Biochemist: The target is the protein with UniProt accession Q10081: MSNLEFVYKYFNSLDVKELYDIYLLRTNVFVVEQKCAYPEVDEIDLKCGHLMLRNANGKLVAYARLIPEQQQTVRIGRVVVDPDERKNGYGRKLMLQALETSKQEFSSSKTFVLSSQEYAQPLYRSVGFKKCSDAYLEDGIPHVEMRLEL

The starting binder is an antibody Fv, numbered sequentially along each chain: VH: QVQLVQSGAEVKKPGSSVKVSCKASGYTFTDYYMHWVRQAPGQGLEWIGAIDPSDSYTAYNQKFKGRATITADKSTSTAYMELSSLRSEDTAVYYCARGYEDVAYVPFDYWGQGTLVTVSS VL: QIQLTQSPSSLSASVGDRVTITCSASQSISYMYWYQQKPGKAPKAWIYAASSLQSGVPSRFSGSGSGTDYTLTISSLQPEDFATYYCQQYSSYPLTFGGGTKVEIK

A model of the two together, with the target as the first chain:
């Protein structure tokens, strides 16, 4: 039960089952549960790293994508935890690993950014992110930009 | 056995301030947000604000901006909520409640017993 | 801020009845939570993430809904279920609660 495995791959290294698992988790949460009516699958997926957390049974329990940007910056997006696996601390574990993997995979990175729904700020604050914008709408839902500097 | 134990009931005059304490035990105080929620007699629940005890980050309901101050003392595992410029409509039971940090979606799983604050002239 | 409208504000029902409580949000939300409160007591977490029961909550309780419209259902009301039920959103600050639904003995 506590044997967790992180798997990180760039898009072209994903196998078809990994891609299926990622899109199932993302669409079930962002589209079905949250009713965010915008293109969930986008071109960024083709150009980024995909961080997966699997439990001992091989179930994908958490996911984030790592997007290299200009100015030594990595954007962390699509942060999601399987609804049945909440209350296990996987969101925090995922974010800590996302930072560590970003440092390893993008060795010049100095800045980490994300766009947080307002309610999710406590999670990102727990790993060192700070709010750096006023609230704005993204697909009709209030968000804030958050940043962590090395 | 998580416990949140609040300070006792208070009777206050309009224009004064009240400071309610919430002592936490049975868990790592700095791992969870502490929220404050009030309930006027015969009425529903109203969120006042929250604090992250690890770094004292606070968030407030705009309704209470300028009147509410939420603090935490890590050394005693105690959160405080102070409400100033009290009015009769501030008469309520004030609760502390623990919030869990996992995708910021977990409900308030443990609540204090409540502190009745009565504001009367 | 997101307004939550609970309906009905109160209801009377007999043991064994099926009870449905609704909660409507003023805009689409990501997560709905439900609390049970008995007189003189603090609220108790009851349903989280719209449909998941807290530990110890009887299986006669269920939650459903998405977007703006959510329900709490009790399939066969028991004496210990007479209480006030509150919905809550945790999608945007300030966190807000519905006005409550008081379930009373008929």
């Amino acid at each position: 039960m506590s044997n967790l495995e992180f798997v990180y791959k760039y898009f072209n290294s994903l196998d078809v089952k990994e891609l299926y698992d990622i899109y199932l988790l993302r669409t079930n949460v962002f589209v079905v549960e949250q009713k965010c009516a915008y293109p969930e699958v986008d071109e960024i997926d083709l150009k980024c790293g995909h961080l997966m957390l699997r439990n001992a049974n091989g179930k994908l329990v958490a996911y984030a994508r790592l997007i290299p940007e200009q100015q030594q910056t990595v954007r962390i997006g699509r942060v999601v935890v399987d609804p049945d696996e909440r209350k296990n601390g996987y969101g925090r574990k995922l974010m800590l690993q996302a930072l560590e993997t970003s440092k390893q995979e993008f060795s010049s990175s100095k800045t980490f950014v994300l766009s947080s729904q307002e309610y999710a700020q406590p999670l990102y604050r727990s790993v060192g992110f700070k709010k750096c914008s006023d609230a704005y709408l993204e697909d009709g839902i209030p968000h804030v930009e958050m940043r962590l500097e090395l | 056995q998580v416990q949140l134990v609040q300070s006792g009931a208070e009777v206050k005059k309009p224009g004064s301030s009240v400071k309610v304490s919430c002592k936490a035990s049975g868990y790592t105080f700095t791992d969870y947000y502490m929220h404050w929620v009030r309930q006027a007699p015969g009425q529903g629940l109203e969120w006042i604000g929250a604090i992250d005890p690890s770094d004292s980050y606070t968030a407030y309901n705009q309704k209470f901006k300028g009147r509410a101050t939420i603090t935490a003392d890590k050394s005693t595992s105690t959160a405080y909520m102070e409400l100033s410029s009290l009015r009769s409509e501030d008469t309520a039971v004030y609760y502390c409640a623990r919030g869990y940090e996992d995708v910021a979606y977990v409900p308030f799983d443990y609540w204090g017993q409540g502190t009745l604050v009565t504001v009367s002239s | 801020q997101i307004q939550l409208t609970q309906s009905p504000s109160s209801l009377s029902a007999s043991v064994g009845d099926r009870v449905t409580i609704t909660c409507s949000a003023s805009q689409s939300i990501s997560y709905m939570y439900w609390y049970q409160q008995k007189p003189g007591k603090a609220p108790k977490a009851w349903i989280y993430a719209a449909s998941s029961l807290q530990s110890g909550v009887p299986s006669r309780f269920s939650g459903s809904g998405s977007g703006t419209d959510y329900t709490l259902t009790i399939s066969s009301l028991q004496p210990e279920d007479f209480a006030t039920y509150y919905c809550q959103q945790y999608s945007s600050y300030p966190l807000t609660f519905g006005g409550g639904t008081k379930v009373e003995i008929k």

What does the site look like?

Structural biologist: It combines a target helix bearing Tyr119, Pro122, Leu123 and Arg125 with loop residues Val79 to Val81, Arg86 and Lys87. Binder residues are marked VH or VL; all others are the target's. Every structure and binding effect here is computed, not measured.

Biochemist: What do VH Val103Phe and Ala104Gly do?

Structural biologist: Both sit in CDR-H3, with no contacts to assign beforehand because the starting antibody has no reliable placement. The variant ranks far higher and becomes the running best. VH Phe103 nestles among Val79, Val81, Gly91, Ala120, Leu123 and Tyr124, its backbone hydrogen-bonding to Arg86. Filling this hydrophobic pocket probably anchors the loop, though the glycine may contribute flexibility.

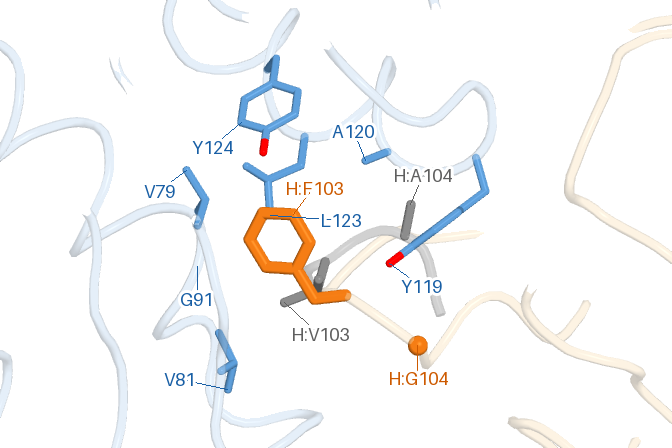
VH Val103Phe and Ala104Gly near target Val79, Val81, Leu123 and Tyr124, with old side chains gray, new ones orange and target residues blue. Each close-up shows one of several predicted models, with close polar atoms joined by dashes; the description keeps to bonds found in a majority of the models.

Biochemist: And VH Phe103Thr, Gly104Phe and Val106Gly?

Structural biologist: VH Phe103 fills the pocket, VH Gly104 grazes Arg86 and Tyr119, and VH Val106 has no lasting contact. The predicted effect is strongly negative. The antibody no longer settles into a dependable position, plausibly because threonine is too small and polar for the pocket, although the other mutations may share the blame.

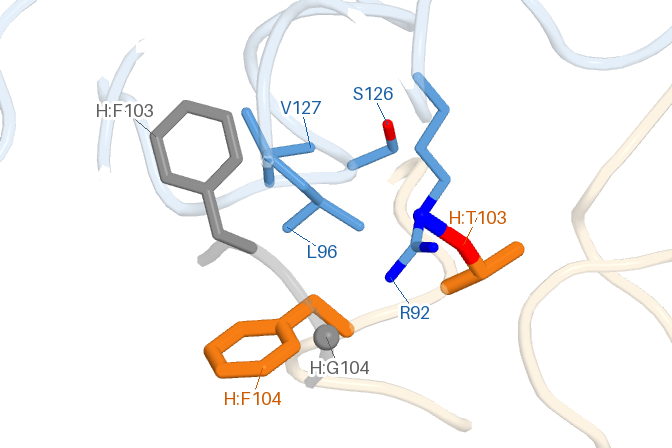
VH Phe103Thr and Gly104Phe, with the old binder laid onto the new pose, near target Arg92, Leu96, Ser126 and Val127.

Biochemist: What about VH Phe103Leu with Gly104Tyr?

Structural biologist: These replace the same pocket residue and its lightly touching neighbour, and the ranking stays about level. VH Leu103 contacts Val79, Val80, Tyr119, Ala120 and Leu123, while VH Tyr104 lies against Val81, Arg86 and Tyr119. The new packing may be offset by hydrogen bonds lost from VH Asp102 and VL Tyr31. The running best stands.

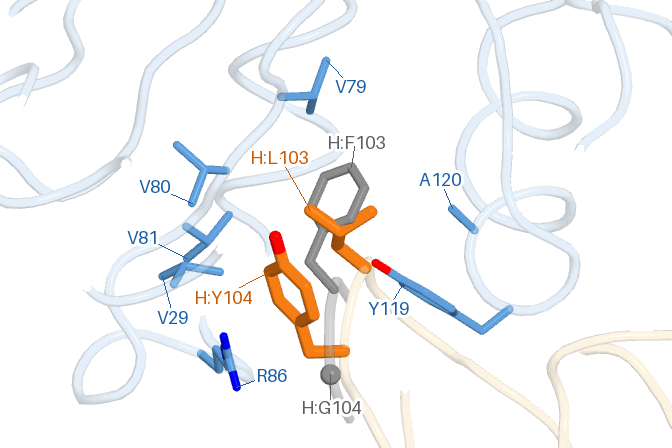
VH Phe103Leu and Gly104Tyr beside target Val79, Val80, Val81, Arg86 and Tyr119.

Biochemist: How do VH Tyr100Trp and Tyr105Met fare?

Structural biologist: In CDR-H3, VH Tyr100 brushes Gly89 and VH Tyr105 rests against Lys87. Computed binding goes down. The resulting placement is too uncertain for contacts to explain why.

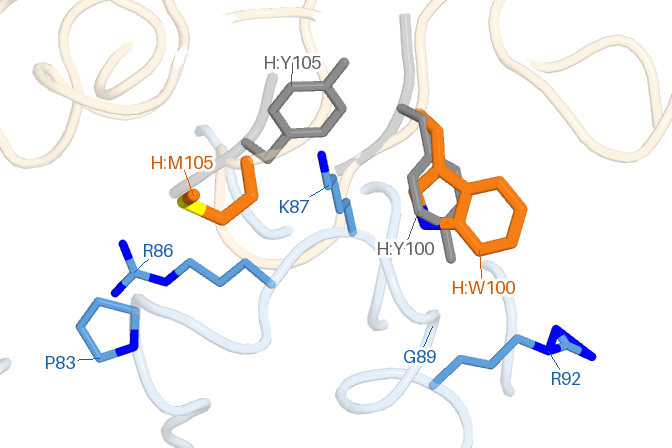
VH Tyr100Trp and Tyr105Met near target Arg86, Lys87 and Gly89.

Biochemist: What happens with VH Tyr33Trp, VH Glu101Leu and VL Gln54Leu?

Structural biologist: VH Tyr33, in CDR-H1, touches Pro122 and hydrogen-bonds to Arg125. VH Glu101 lies against Tyr119, and VL Gln54, in CDR-L2, skims Lys87. This variant ranks far higher, so all three mutations enter the running best. VH Trp33 covers Pro122 and Arg125, VH Leu101 also meets Pro122, and VL Leu54 makes no persistent contact. Nonpolar cover around the proline is a likely reason, but no mutation is isolated.

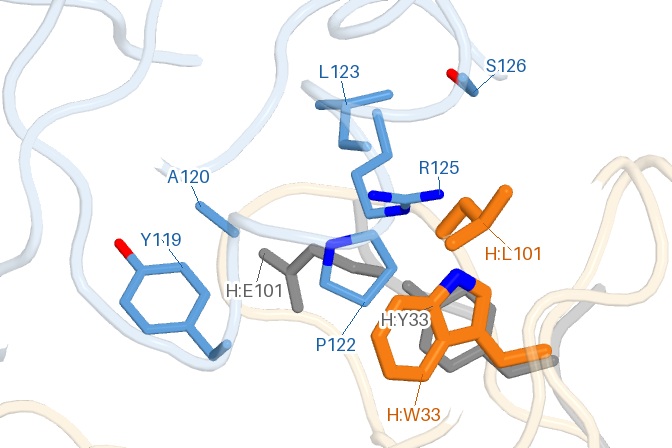
VH Glu101Leu and Tyr33Trp beside target Tyr119, Pro122 and Arg125.

Biochemist: And VL Ser28Asn?

Structural biologist: This CDR-L1 serine just reaches Gly140 and Ile141. Computed binding is essentially unchanged, and the mutation is not kept. Asparagine only grazes Ile141, suggesting a peripheral position.

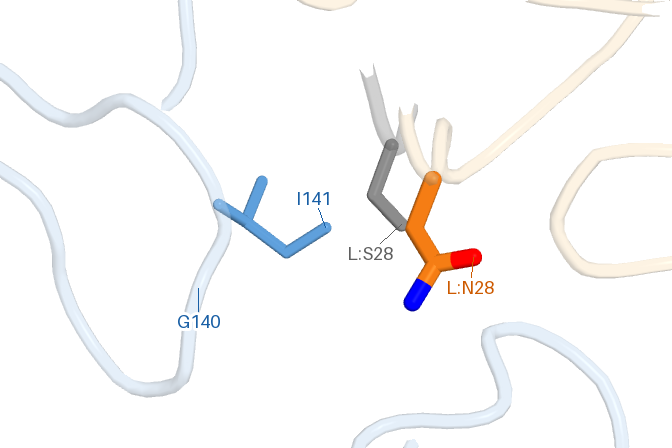
VL Ser28Asn near target Gly140 and Ile141.

Biochemist: What does VL Ser91Thr do?

Structural biologist: The serine, in CDR-L3, lightly touches Gln117, Glu118 and Pro142. The predicted effect is probably negative, so serine stays. Threonine brushes Glu118 and Tyr119, while CDR-H3 trades hydrogen bonds to the Lys87 backbone for others. The extra methyl may nudge the antibody, but the contacts give no clear cause.

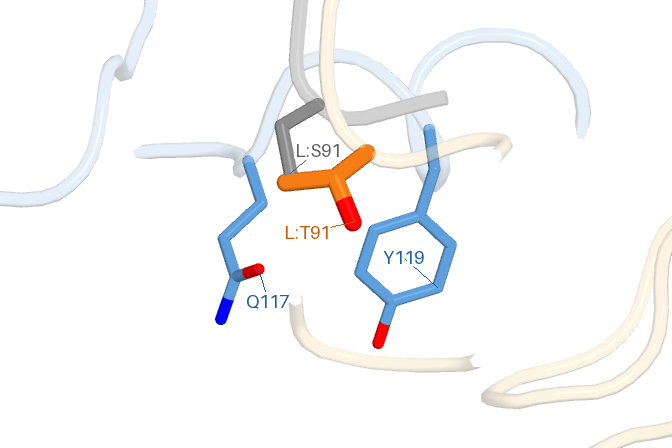
VL Ser91Thr beside target Gln117 and Tyr119.

Biochemist: How about VH Gly99Glu with Tyr105Asp?

Structural biologist: VH Gly99 has no regular partner, while VH Tyr105 leans on Arg86 and Lys87. The ranking hardly moves, leaving the running best in place. VH Asp105 forms a salt bridge with Lys87, and VH Glu99 skims Tyr119 and Pro122. The bridge from VH Asp55 to Lys130 disappears, perhaps cancelling the gain.

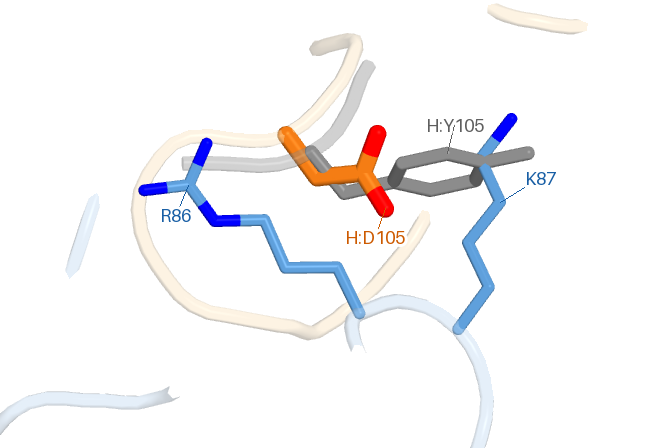
VH Tyr105Asp beside target Arg86 and Lys87.

Biochemist: And VH Trp33Tyr with Tyr105Met?

Structural biologist: The tryptophan covers Pro122 and Arg125, the tyrosine Arg86 and Lys87. The pair probably ranks lower and is not kept. VH Tyr33 retains Pro122 and hydrogen-bonds to Arg125, while VH Met105 contacts Arg86 and Tyr119. Reduced packing against Arg125 or Lys87 could be responsible.

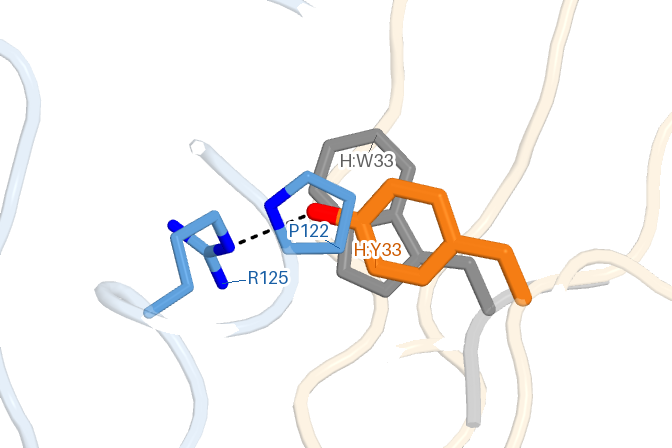
VH Trp33Tyr beside target Pro122 and Arg125.

Biochemist: What comes of VH Gly99Glu, Phe103Leu and Gly104Tyr?

Structural biologist: Beforehand, VH Gly99 lacks a stable contact, VH Phe103 occupies the pocket, and VH Gly104 grazes Arg86 and Tyr119. Computed binding goes up sharply, making this the running best. VH Leu103 sits against Val79, Gly91, Leu123 and Tyr124. VH Tyr104 reaches Val29, Val80, Val81 and Arg86 and hydrogen-bonds to the Val79 backbone, while VH Glu99 only brushes Tyr119 and Pro122.

The smaller leucine may leave room for tyrosine to extend the hydrophobic contact. Yet that pair made no difference earlier, so any benefit seems to depend on VH Glu99, the mutations adopted in between, or both.

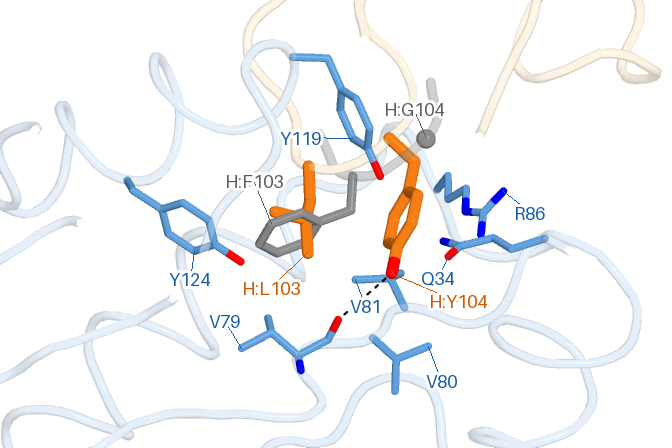
VH Phe103Leu and Gly104Tyr among target Val79, Val80, Val81, Arg86 and Tyr124.

Biochemist: What about VL Ser91Arg?

Structural biologist: The serine now hydrogen-bonds to Gln117, and its backbone pairs with that of Glu118. The mutation is expected to hurt badly. Arginine makes neither bond and only skims Glu118, Tyr119 and Gly140 to Pro142. Together with the threonine result, this suggests that the position needs a small side chain.

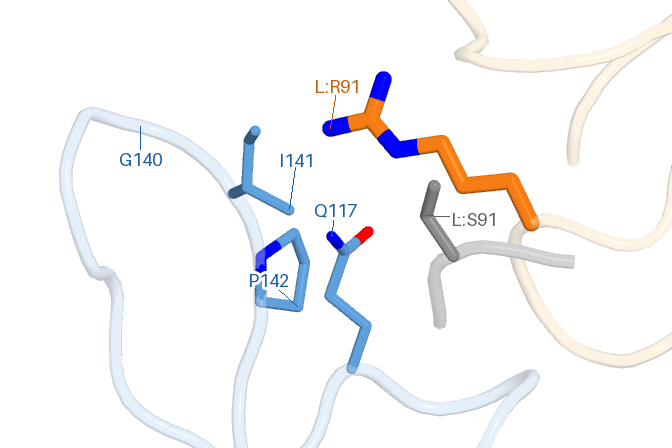
VL Ser91Arg near target Gln117, Gly140, Ile141 and Pro142.

Biochemist: And VH Leu101Tyr, Tyr105Asp and Val106Thr?

Structural biologist: VH Leu101 lies along Pro122, Leu123 and Ser126, VH Tyr105 meets Lys87, and VH Val106 meets Tyr119. The variant ranks lower. VH Tyr101 and Thr106 keep those partners, but VH Asp105 forms no salt bridge this time, and VH Tyr104 loses Val29, Val81 and Arg86. The combination may unseat the loop.

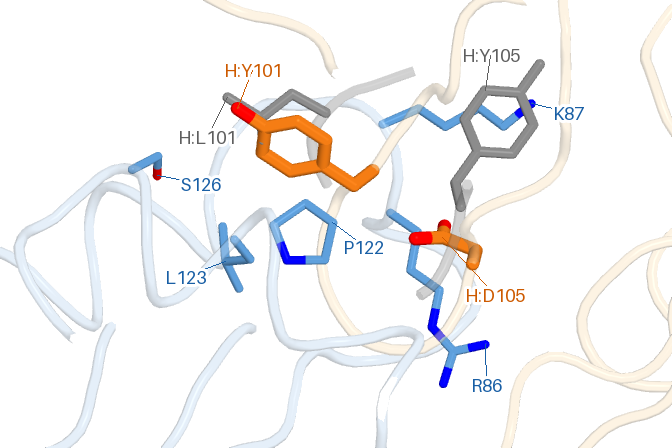
VH Leu101Tyr and Tyr105Asp near target Arg86, Lys87, Pro122, Leu123 and Ser126.

Biochemist: How does VH Ala50Glu fare?

Structural biologist: This CDR-H2 alanine makes no consistent contact with the target. The predicted effect is negative. Glutamate finds no partner there either, while VH Leu103 loses Tyr124 and VL Tyr90 loses its Glu118 contact and its backbone bond with Tyr119. A larger, charged side chain may disturb the interface indirectly.

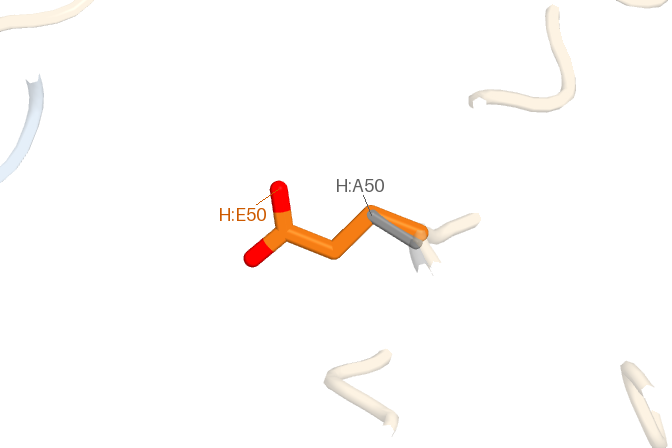
VH Ala50Glu, with no target residue close enough to be drawn.

Biochemist: What does VH Leu101Tyr do alone?

Structural biologist: Leucine again starts against Pro122, Leu123 and Ser126. The predicted effect is about neutral, and leucine stays. Tyrosine touches the same residues, so either seems to suit this surface. That points to VH Tyr105Asp, VH Val106Thr or the combination for the earlier drop.

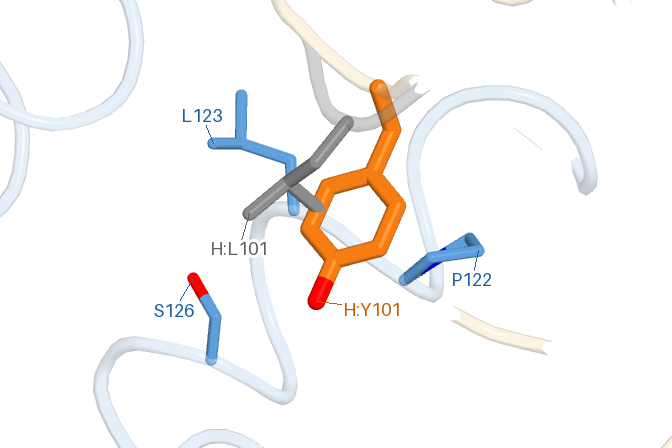
VH Leu101Tyr beside target Pro122, Leu123 and Ser126.

Biochemist: Which design is best overall?

Structural biologist: It carries VH Tyr33Trp, Gly99Glu, Glu101Leu, Val103Leu and Ala104Tyr, plus VL Gln54Leu. It ranks far above the start, and its interface is predicted with confidence.

Its sequence is: VH: QVQLVQSGAEVKKPGSSVKVSCKASGYTFTDYWMHWVRQAPGQGLEWIGAIDPSDSYTAYNQKFKGRATITADKSTSTAYMELSSLRSEDTAVYYCAREYLDLYYVPFDYWGQGTLVTVSS VL: QIQLTQSPSSLSASVGDRVTITCSASQSISYMYWYQQKPGKAPKAWIYAASSLLSGVPSRFSGSGSGTDYTLTISSLQPEDFATYYCQQYSSYPLTFGGGTKVEIK

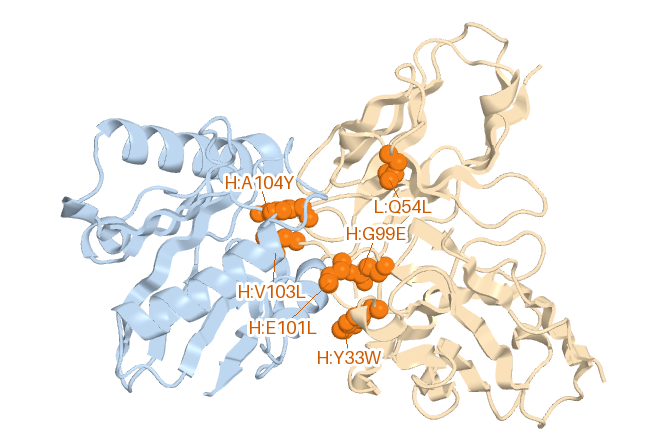
The whole final complex, with the target pale blue, the binder pale orange and side chains that differ from the start as orange spheres.

Biochemist: So what does this target want from a binder?

Structural biologist: The predictions favor a hydrophobic anchor, leucine or phenylalanine, at VH 103 in the pocket lined by Val79, Leu123 and Tyr124. The best design pairs leucine with VH Tyr104 against the neighbouring valines, though that pairing depends on context. Broad nonpolar surfaces suit the helix around Pro122: tryptophan at VH 33, and leucine or tyrosine at VH 101.

Around this core, the model has VH Asp52 and Asp55 forming salt bridges with Arg125, VL Tyr31 hydrogen-bonding to Glu33 and Gln34, and VL Tyr90 and Ser91 pairing with the backbone of Tyr119 and Glu118.

The predictions argue against added bulk at VL 91 and glutamate at VH 50. Less directly, since these mutations came in groups, they disfavor a small polar residue at VH 103 and support keeping VH Tyr100, Tyr105 and Val106.